Designing a minibinder against EutQ

The surface covered by this binder was a patch of strands, loops and a short helix, with a pair of arginines in one part and an exposed tryptophan and leucines in another. It belonged to the ethanolamine utilization protein EutQ from Pseudomonadota, and the binder was a helical protein of 63 residues. Every structure and binding outcome here came from a computer model, and none was measured in an assay.

The target sequence: MSARVIKAADVEMTHRGGPPGIARVGRAISPDLSPSMAAGFAEFDGCEVEWTVLYDEIVYVIEGEFRLGTKDGELTAQAGDVMWIPEGTSLVYRGTKARIFYTVHPGNWKDRLAE

The starting binder: DKEEELKRLSQAAMEADDMSAEKAVNHIVKRAPGFTREEVEEAIEELGTTNYYELKQELLAKQ

Backbone model:
Amino acid sequence: MSARVIKAADVEMTHRGGPPGIARVGRAISPDLSPSMAAGFAEFDGCEVEWTVLYDEIVYVIEGEFRLGTKDGELTAQAGDVMWIPEGTSLVYRGTKARIFYTVHPGNWKDRLAE
Amino acid sequence: DKEEELKRLSQAAMEADDMSAEKAVNHIVKRAPGFTREEVEEAIEELGTTNYYELKQELLAKQ
């Protein structure tokens, strides 16, 4: 495998939440490229997406306000901030005109799901 | 109850996001027991995708 650039314009964003609001996700680095790390972009605007993460996740906020509902309250991150979300966190992804970069470990977490 | 069942469906659908149709069906049926295999198969066939949000909404509409 060689180092490469994945252009943001080549990452297809697809609908993943809303109404209300909208959530979109675009995968940039998938398990076929890296089993150890997956990464992509997500957008959240006025929506709620519930999930329990099965990986460690790092989020970098590119623009807007990214929020994470947790059992202990809501976390808020602005453009330029980093959020760490450990495996097992039950959460609600929220945002106001938010665009983020995310990366997760392990990238091949779906291969580890119980059959 | 209904809230817990919705959470299980949401979690299962998100886990199955962008899986092949056969794999997604097996995964969802195992983890969201309120749906038959036929219901999940029909939903995926009608949508032409295993996008988790669309699939979750389609399955809820079948109830």

At the start, the binder's first helix laid Q11, M14 and E15 against the target's W51, with E15 also reaching target L54 and L113. In the following loop, binder D17 and D18 formed salt bridges with target R16 and R27. The second helix met the target's C-terminal stretch through H27, K30 and R31, while binder N51, Y52 and Y53 lay along target H15 to G18. In each round, a script made substitutions in the best design so far, which we will call the reference.

1. What the D1S variant did to predicted binding, relative to the starting design, was improve it. Neither aspartate nor serine at the binder's N-terminus kept up any contact with the target, so the contacts did not explain the gain. D1S was carried forward in the new reference.

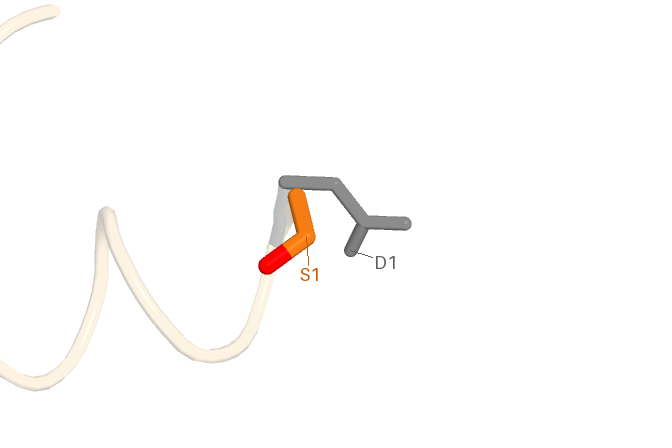
D1S, with the old side chain gray and the new one orange; target residues, blue in these close-ups, are too distant to be drawn here. Here and below, any dashes link polar atoms that lie close in one sampled model; the description keeps to bonds found in a majority of the models.

2. Relative to the reference, Q11G+D17I was predicted to bind far worse. Binder Q11 had rested against target W51 and T52 and hydrogen bonded to the T52 backbone. Binder D17 had paired with target R16 and R27, while its backbone bonded to target K110. Glycine has no side chain and loosens helices, and isoleucine cannot balance an arginine's charge. Either might have been why the model could no longer place the binder reliably. Both were dropped.

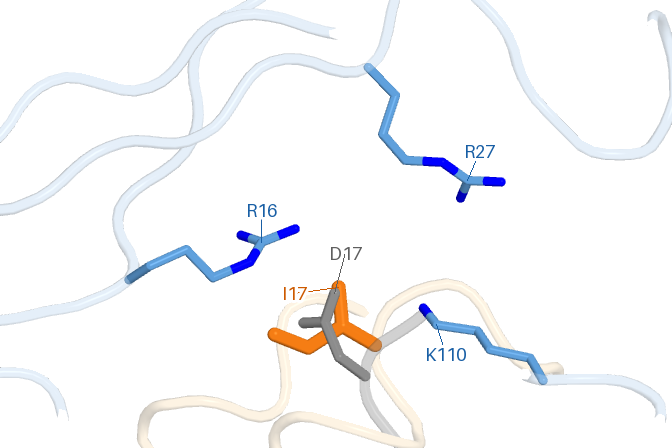
D17I with target R16, R27 and K110.

3. Predicted affinity for the target after S10N+E58A was improved. In the binder's first helix, S10 had made no lasting contact, whereas the longer asparagine hydrogen bonded to the backbone of target E50. Position 58, in the fourth helix, engaged the target neither before nor after. Elsewhere, binder M14 lost a contact with target R16, and binder R31 lost its bond to target A114. The new hydrogen bond was a plausible source of the gain, but neither substitution was tried alone. Both entered the reference.

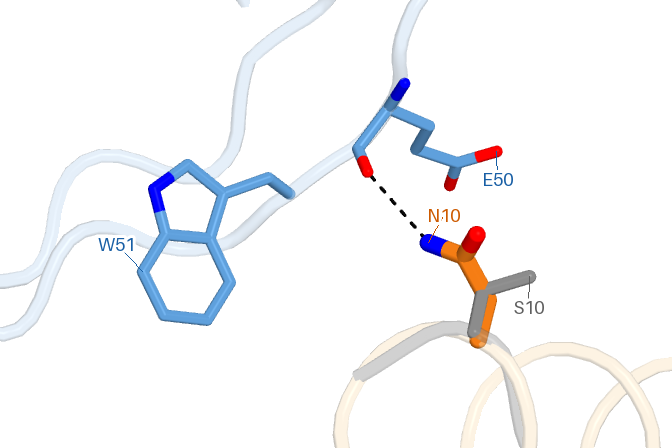
S10N with target E50 and W51.

4. The bottom line on E15D+Y53A was much poorer predicted binding. Binder E15 had leaned on target L54 and L113, and the shorter aspartate offers less carbon chain to such nonpolar neighbors. Binder Y53 had covered target H15 through G18 and bonded to the G18 backbone. Glycines leave flat, open backbone that suits an aromatic ring, and alanine could replace neither the ring nor its hydroxyl. No dependable binding position emerged to show which loss mattered more, and the reference stood.

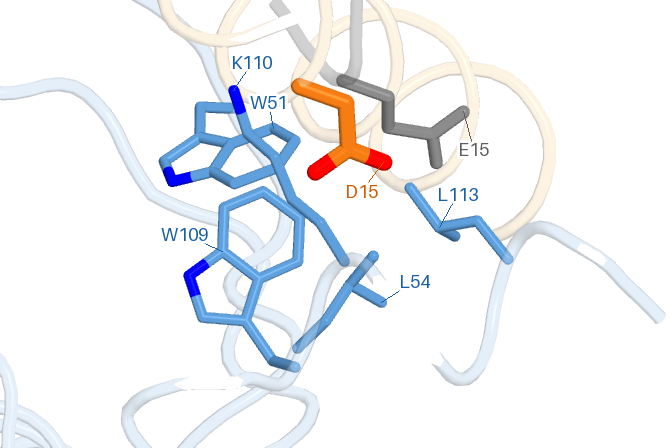
E15D laid onto the earlier design's pose, with target W51, L54, W109, K110 and L113.

5. Introducing T49S into the binder left its predicted affinity about the same. This loop position had no steady contact with the target, with or without threonine's methyl group. Nearby, binder Y52 picked up a hydrogen bond to the backbone of target R16, with no clear benefit. The substitution was not kept.

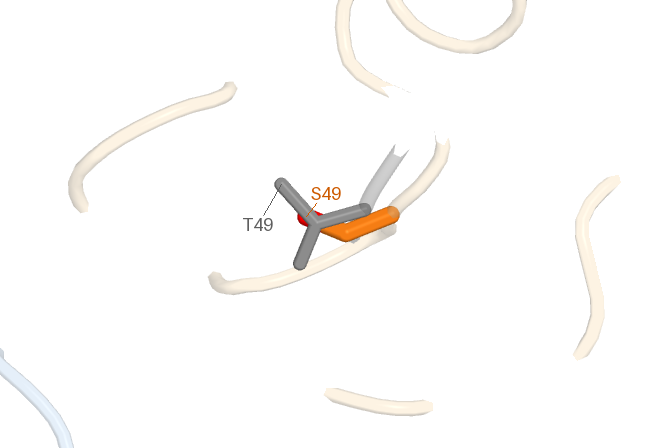
T49S, with no target residue close enough to draw.

6. K7R+V25I in the binder was expected to lower affinity sharply. K7, in the first helix, had only grazed target E50, and V25, in the second, had not engaged the target. Both substitutions preserved the side chain's general chemistry, yet the model became unsure where the binder sat. The contacts offered no explanation, and the pair was discarded.

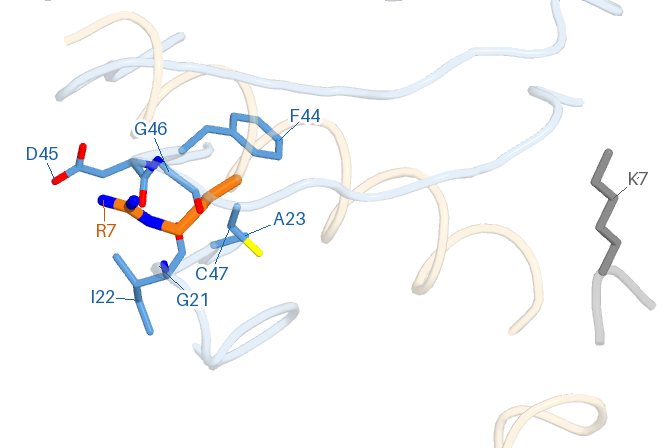
K7R laid onto the earlier design's pose, with target G21 to A23 and F44 to C47.

7. What V25I alone did to predicted binding was reduce it greatly. With no target contact to lose, one added carbon was enough to leave the complex unresolved. Perhaps the larger side chain crowded the binder's own helices, though that was only an inference. It also meant that the previous round said little about K7R. The reference kept its valine.

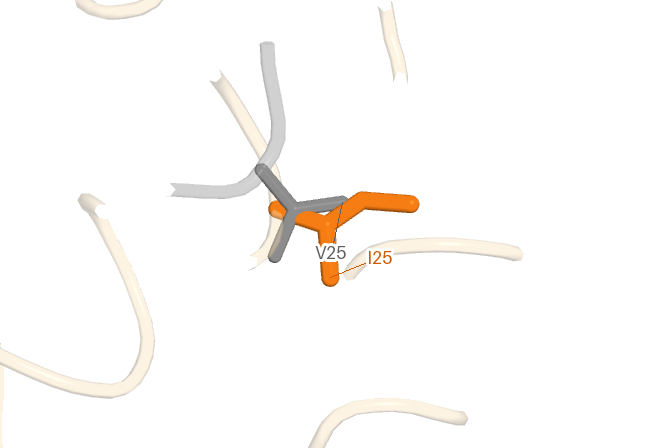
V25I laid onto the earlier design's pose, with no target residue in range.

8. Relative to the reference, V25I+A32V+L60I was predicted to bind far worse. Binder A32 lay in the loop after the second helix and L60 in the fourth helix, and like V25, neither had held on to the target. Again the model found no convincing arrangement. Since V25I had done as much alone, its partners could not be judged, and none was retained.

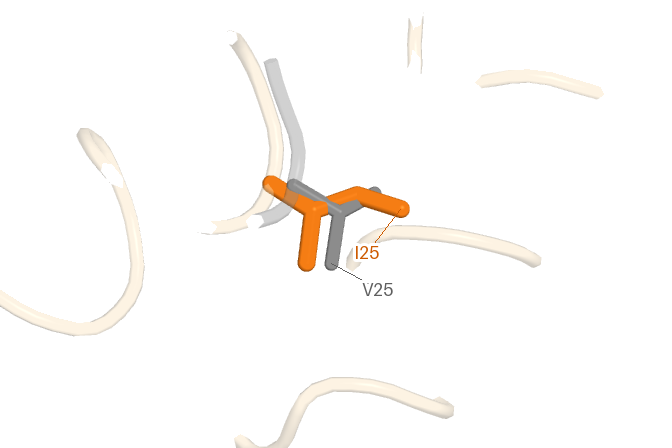
V25I from this triple variant laid onto the earlier design's pose, with no target residue in range.

9. Computed affinity for the target after V25I+A32V+T49S was greatly reduced. None of these binder positions had been in steady contact with the target, and the variant could not be positioned with any certainty. T49S had been neutral alone, so V25I was again a sufficient explanation, although A32V might have contributed. The reference was unchanged.

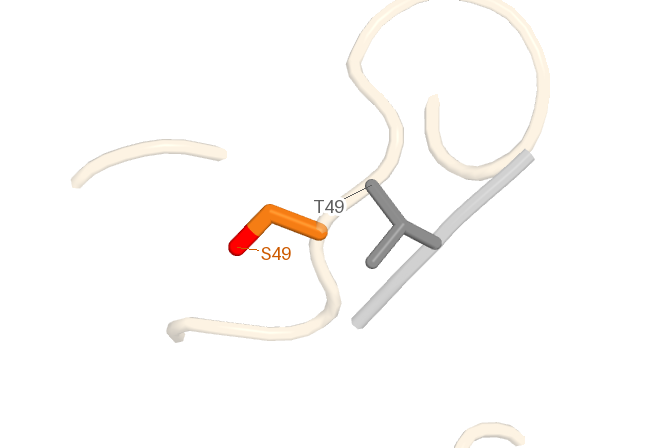
T49S laid onto the earlier design's pose, with no target residue nearby.

10. The bottom line on A16S+R31K was far weaker modelled binding. Binder A16, at the end of the first helix, had just brushed target K110, and binder R31 had lightly touched target L113. Serine favors helices less than alanine, and lysine has fewer hydrogen bond donors than arginine. Still, such faint contacts hardly accounted for the loss of a well-defined complex. Neither substitution went forward.

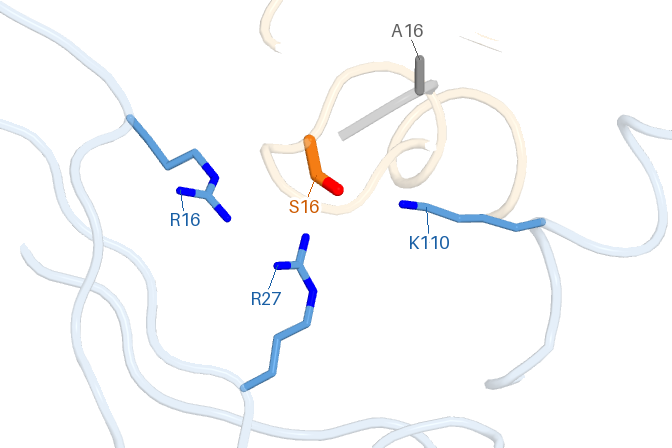
A16S laid onto the earlier design's pose, with target R16, R27 and K110.

11. Introducing A32V+G34Q into the binder decreased its predicted affinity. Both positions lay in the loop after the second helix and had no sustained target contact before or after. Binder Y53 even gained a hydrogen bond to the backbone of target P19, so the contacts did not explain the decline. The pair was set aside.

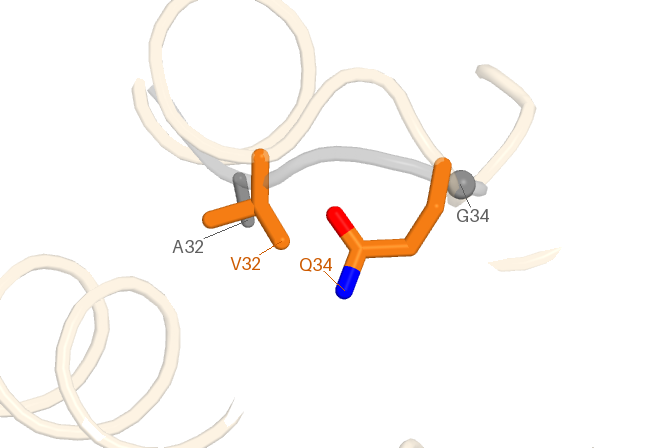
A32V+G34Q, with no target residue close enough to draw.

12. A32V by itself was expected to lower affinity greatly. The binder's alanine had no target contact to give up, yet with valine the model could not settle on a binding position. Because the decline had been milder with G34Q present, the effect of this branched side chain seemed to depend on the surrounding sequence. The reference stayed as it was.

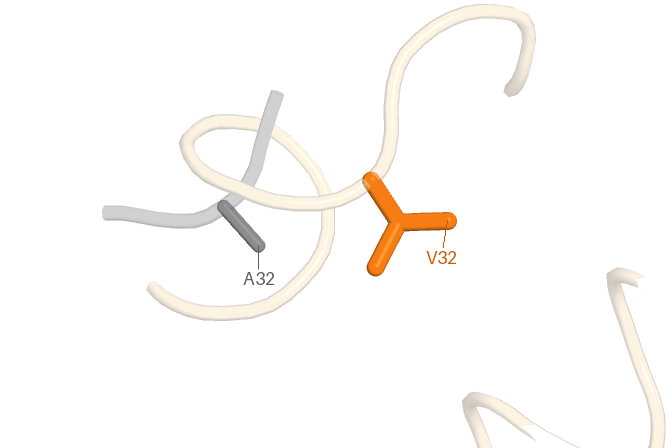
A32V laid onto the earlier design's pose, with no target residue in range.

13. What the Q11S+D17E variant did to predicted binding was weaken it severely. Serine was probably too short to reproduce binder Q11's contacts with target W51 and T52. Glutamate kept D17's charge but carried it farther out, which may have spoiled the fit to target R16 and R27. The placement of the binder became unreliable, and as in round 2, the two positions could not be separated. Both substitutions were rejected.

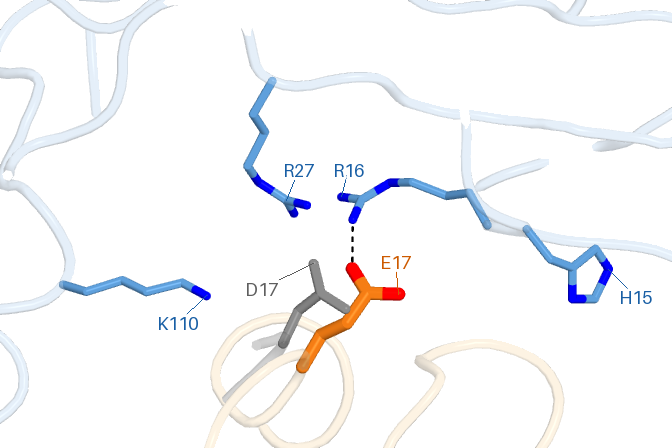
D17E with target H15, R16, R27 and K110.

14. Relative to the reference, K23R+T49S+L60I was predicted to bind better. In the binder's second helix, K23 had made no persistent contact, but arginine hydrogen bonded to the backbone of target K110. Its long side chain and broad guanidinium group are well suited to reaching a backbone carbonyl. Positions 49 and 60 stayed clear of the target, while binder R31 and Y52 regained backbone bonds to target A114 and R16, respectively. Arginine was an appealing explanation, but was not tested alone. All three substitutions joined the reference.

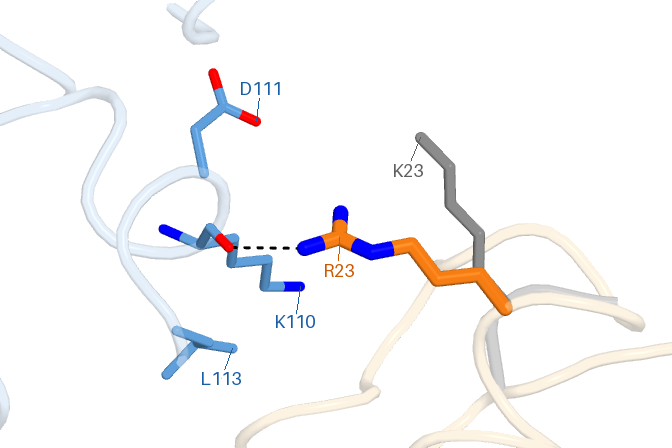
K23R with target K110, D111 and L113.

15. Predicted affinity for the target after R23K+G34Q was reduced. Returning binder position 23 to lysine removed the bond to target K110, and binder R31 also let go of target A114. Position 34 remained away from the interface. This fitted a useful role for R23, although G34Q could have shared the blame. The reference kept R23 and G34.

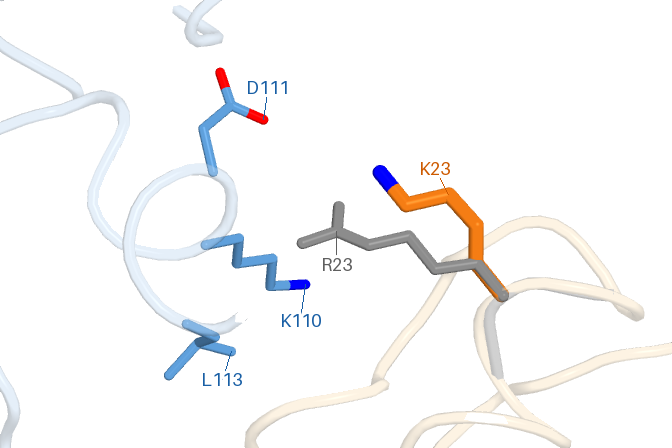
R23K with target K110, D111 and L113.

16. The bottom line on E15R+R23P was a steep fall in expected binding. Binder E15 had nestled against target W51, L54 and L113, and arginine brought more bulk and the opposite charge close to target K110. Proline could not make R23's bond to the K110 backbone and was likely to distort the second helix. Either could have explained the absence of a credible complex, and neither was kept.

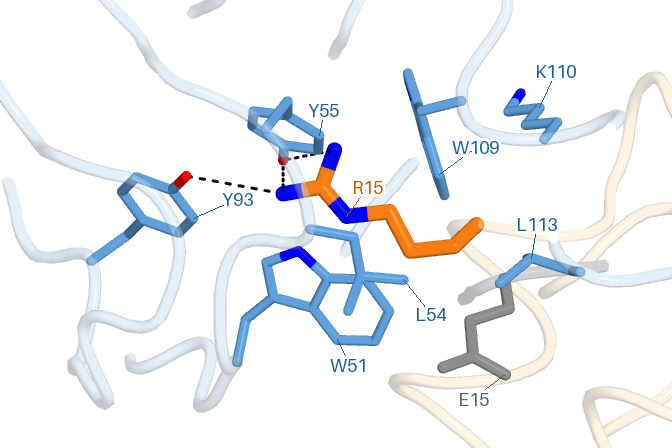
E15R with target W51, L54, Y55, Y93, W109, K110 and L113.

17. Introducing A32V+G34Q into the current reference increased its predicted affinity. Neither loop residue engaged the target. Binder M14 traded a contact with target V49 for one with R16, while binder E15 lost target W51 and binder D18 lost its salt bridge to target R16. These shifts did not explain the gain. The same pair had fared worse in round 11, before K23R+T49S+L60I was in place, suggesting that its effect depended on that background. Both substitutions were kept.

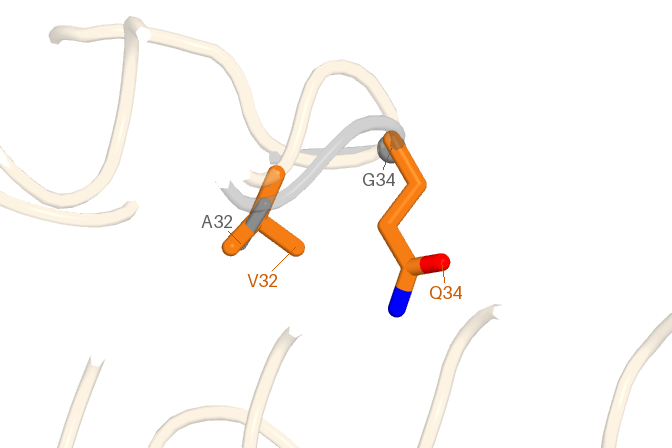
A32V+G34Q, with no target residue near enough to be shown.

That last variant was the best overall. It carried D1S+S10N+K23R+A32V+G34Q+T49S+E58A+L60I, had a confidently modelled interface, and was predicted to bind far better than the starting design.

The final binder: SKEEELKRLNQAAMEADDMSAERAVNHIVKRVPQFTREEVEEAIEELGSTNYYELKQALIAKQ

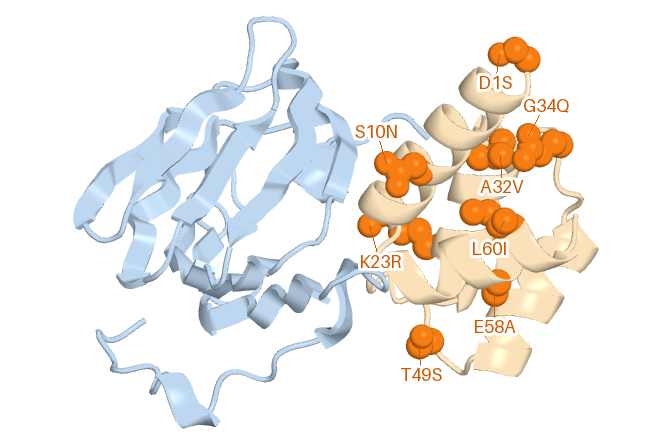
The whole final complex, with the target pale blue, the binder pale orange and the side chains that differ from the start as orange spheres.

So what did this target want? The predictions favored long binder side chains, Q11, M14 and E15, across the target's W51, T52, L54 and L113, with H27 also against L113. They favored an aspartate at binder position 17 facing target R16 and R27, and tyrosines at 52 and 53 over the target's H15 to G18. They also favored polar groups that could reach exposed target backbone: binder N10 to E50, R23 to K110, K30 to E115, R31 to A114 and N51 to H15. Evidence for individual positions came from contacts and combined substitutions, so no single interface residue was shown to be essential.

The predictions went against variants that shortened Q11, resized E15, replaced D17, removed the ring of Y53 or put proline in the second helix, and against A16S+R31K. Away from the interface, the clearest thing to avoid was isoleucine at binder position 25, while valine at 32 was favored only alongside Q34 in the background containing R23, S49 and I60.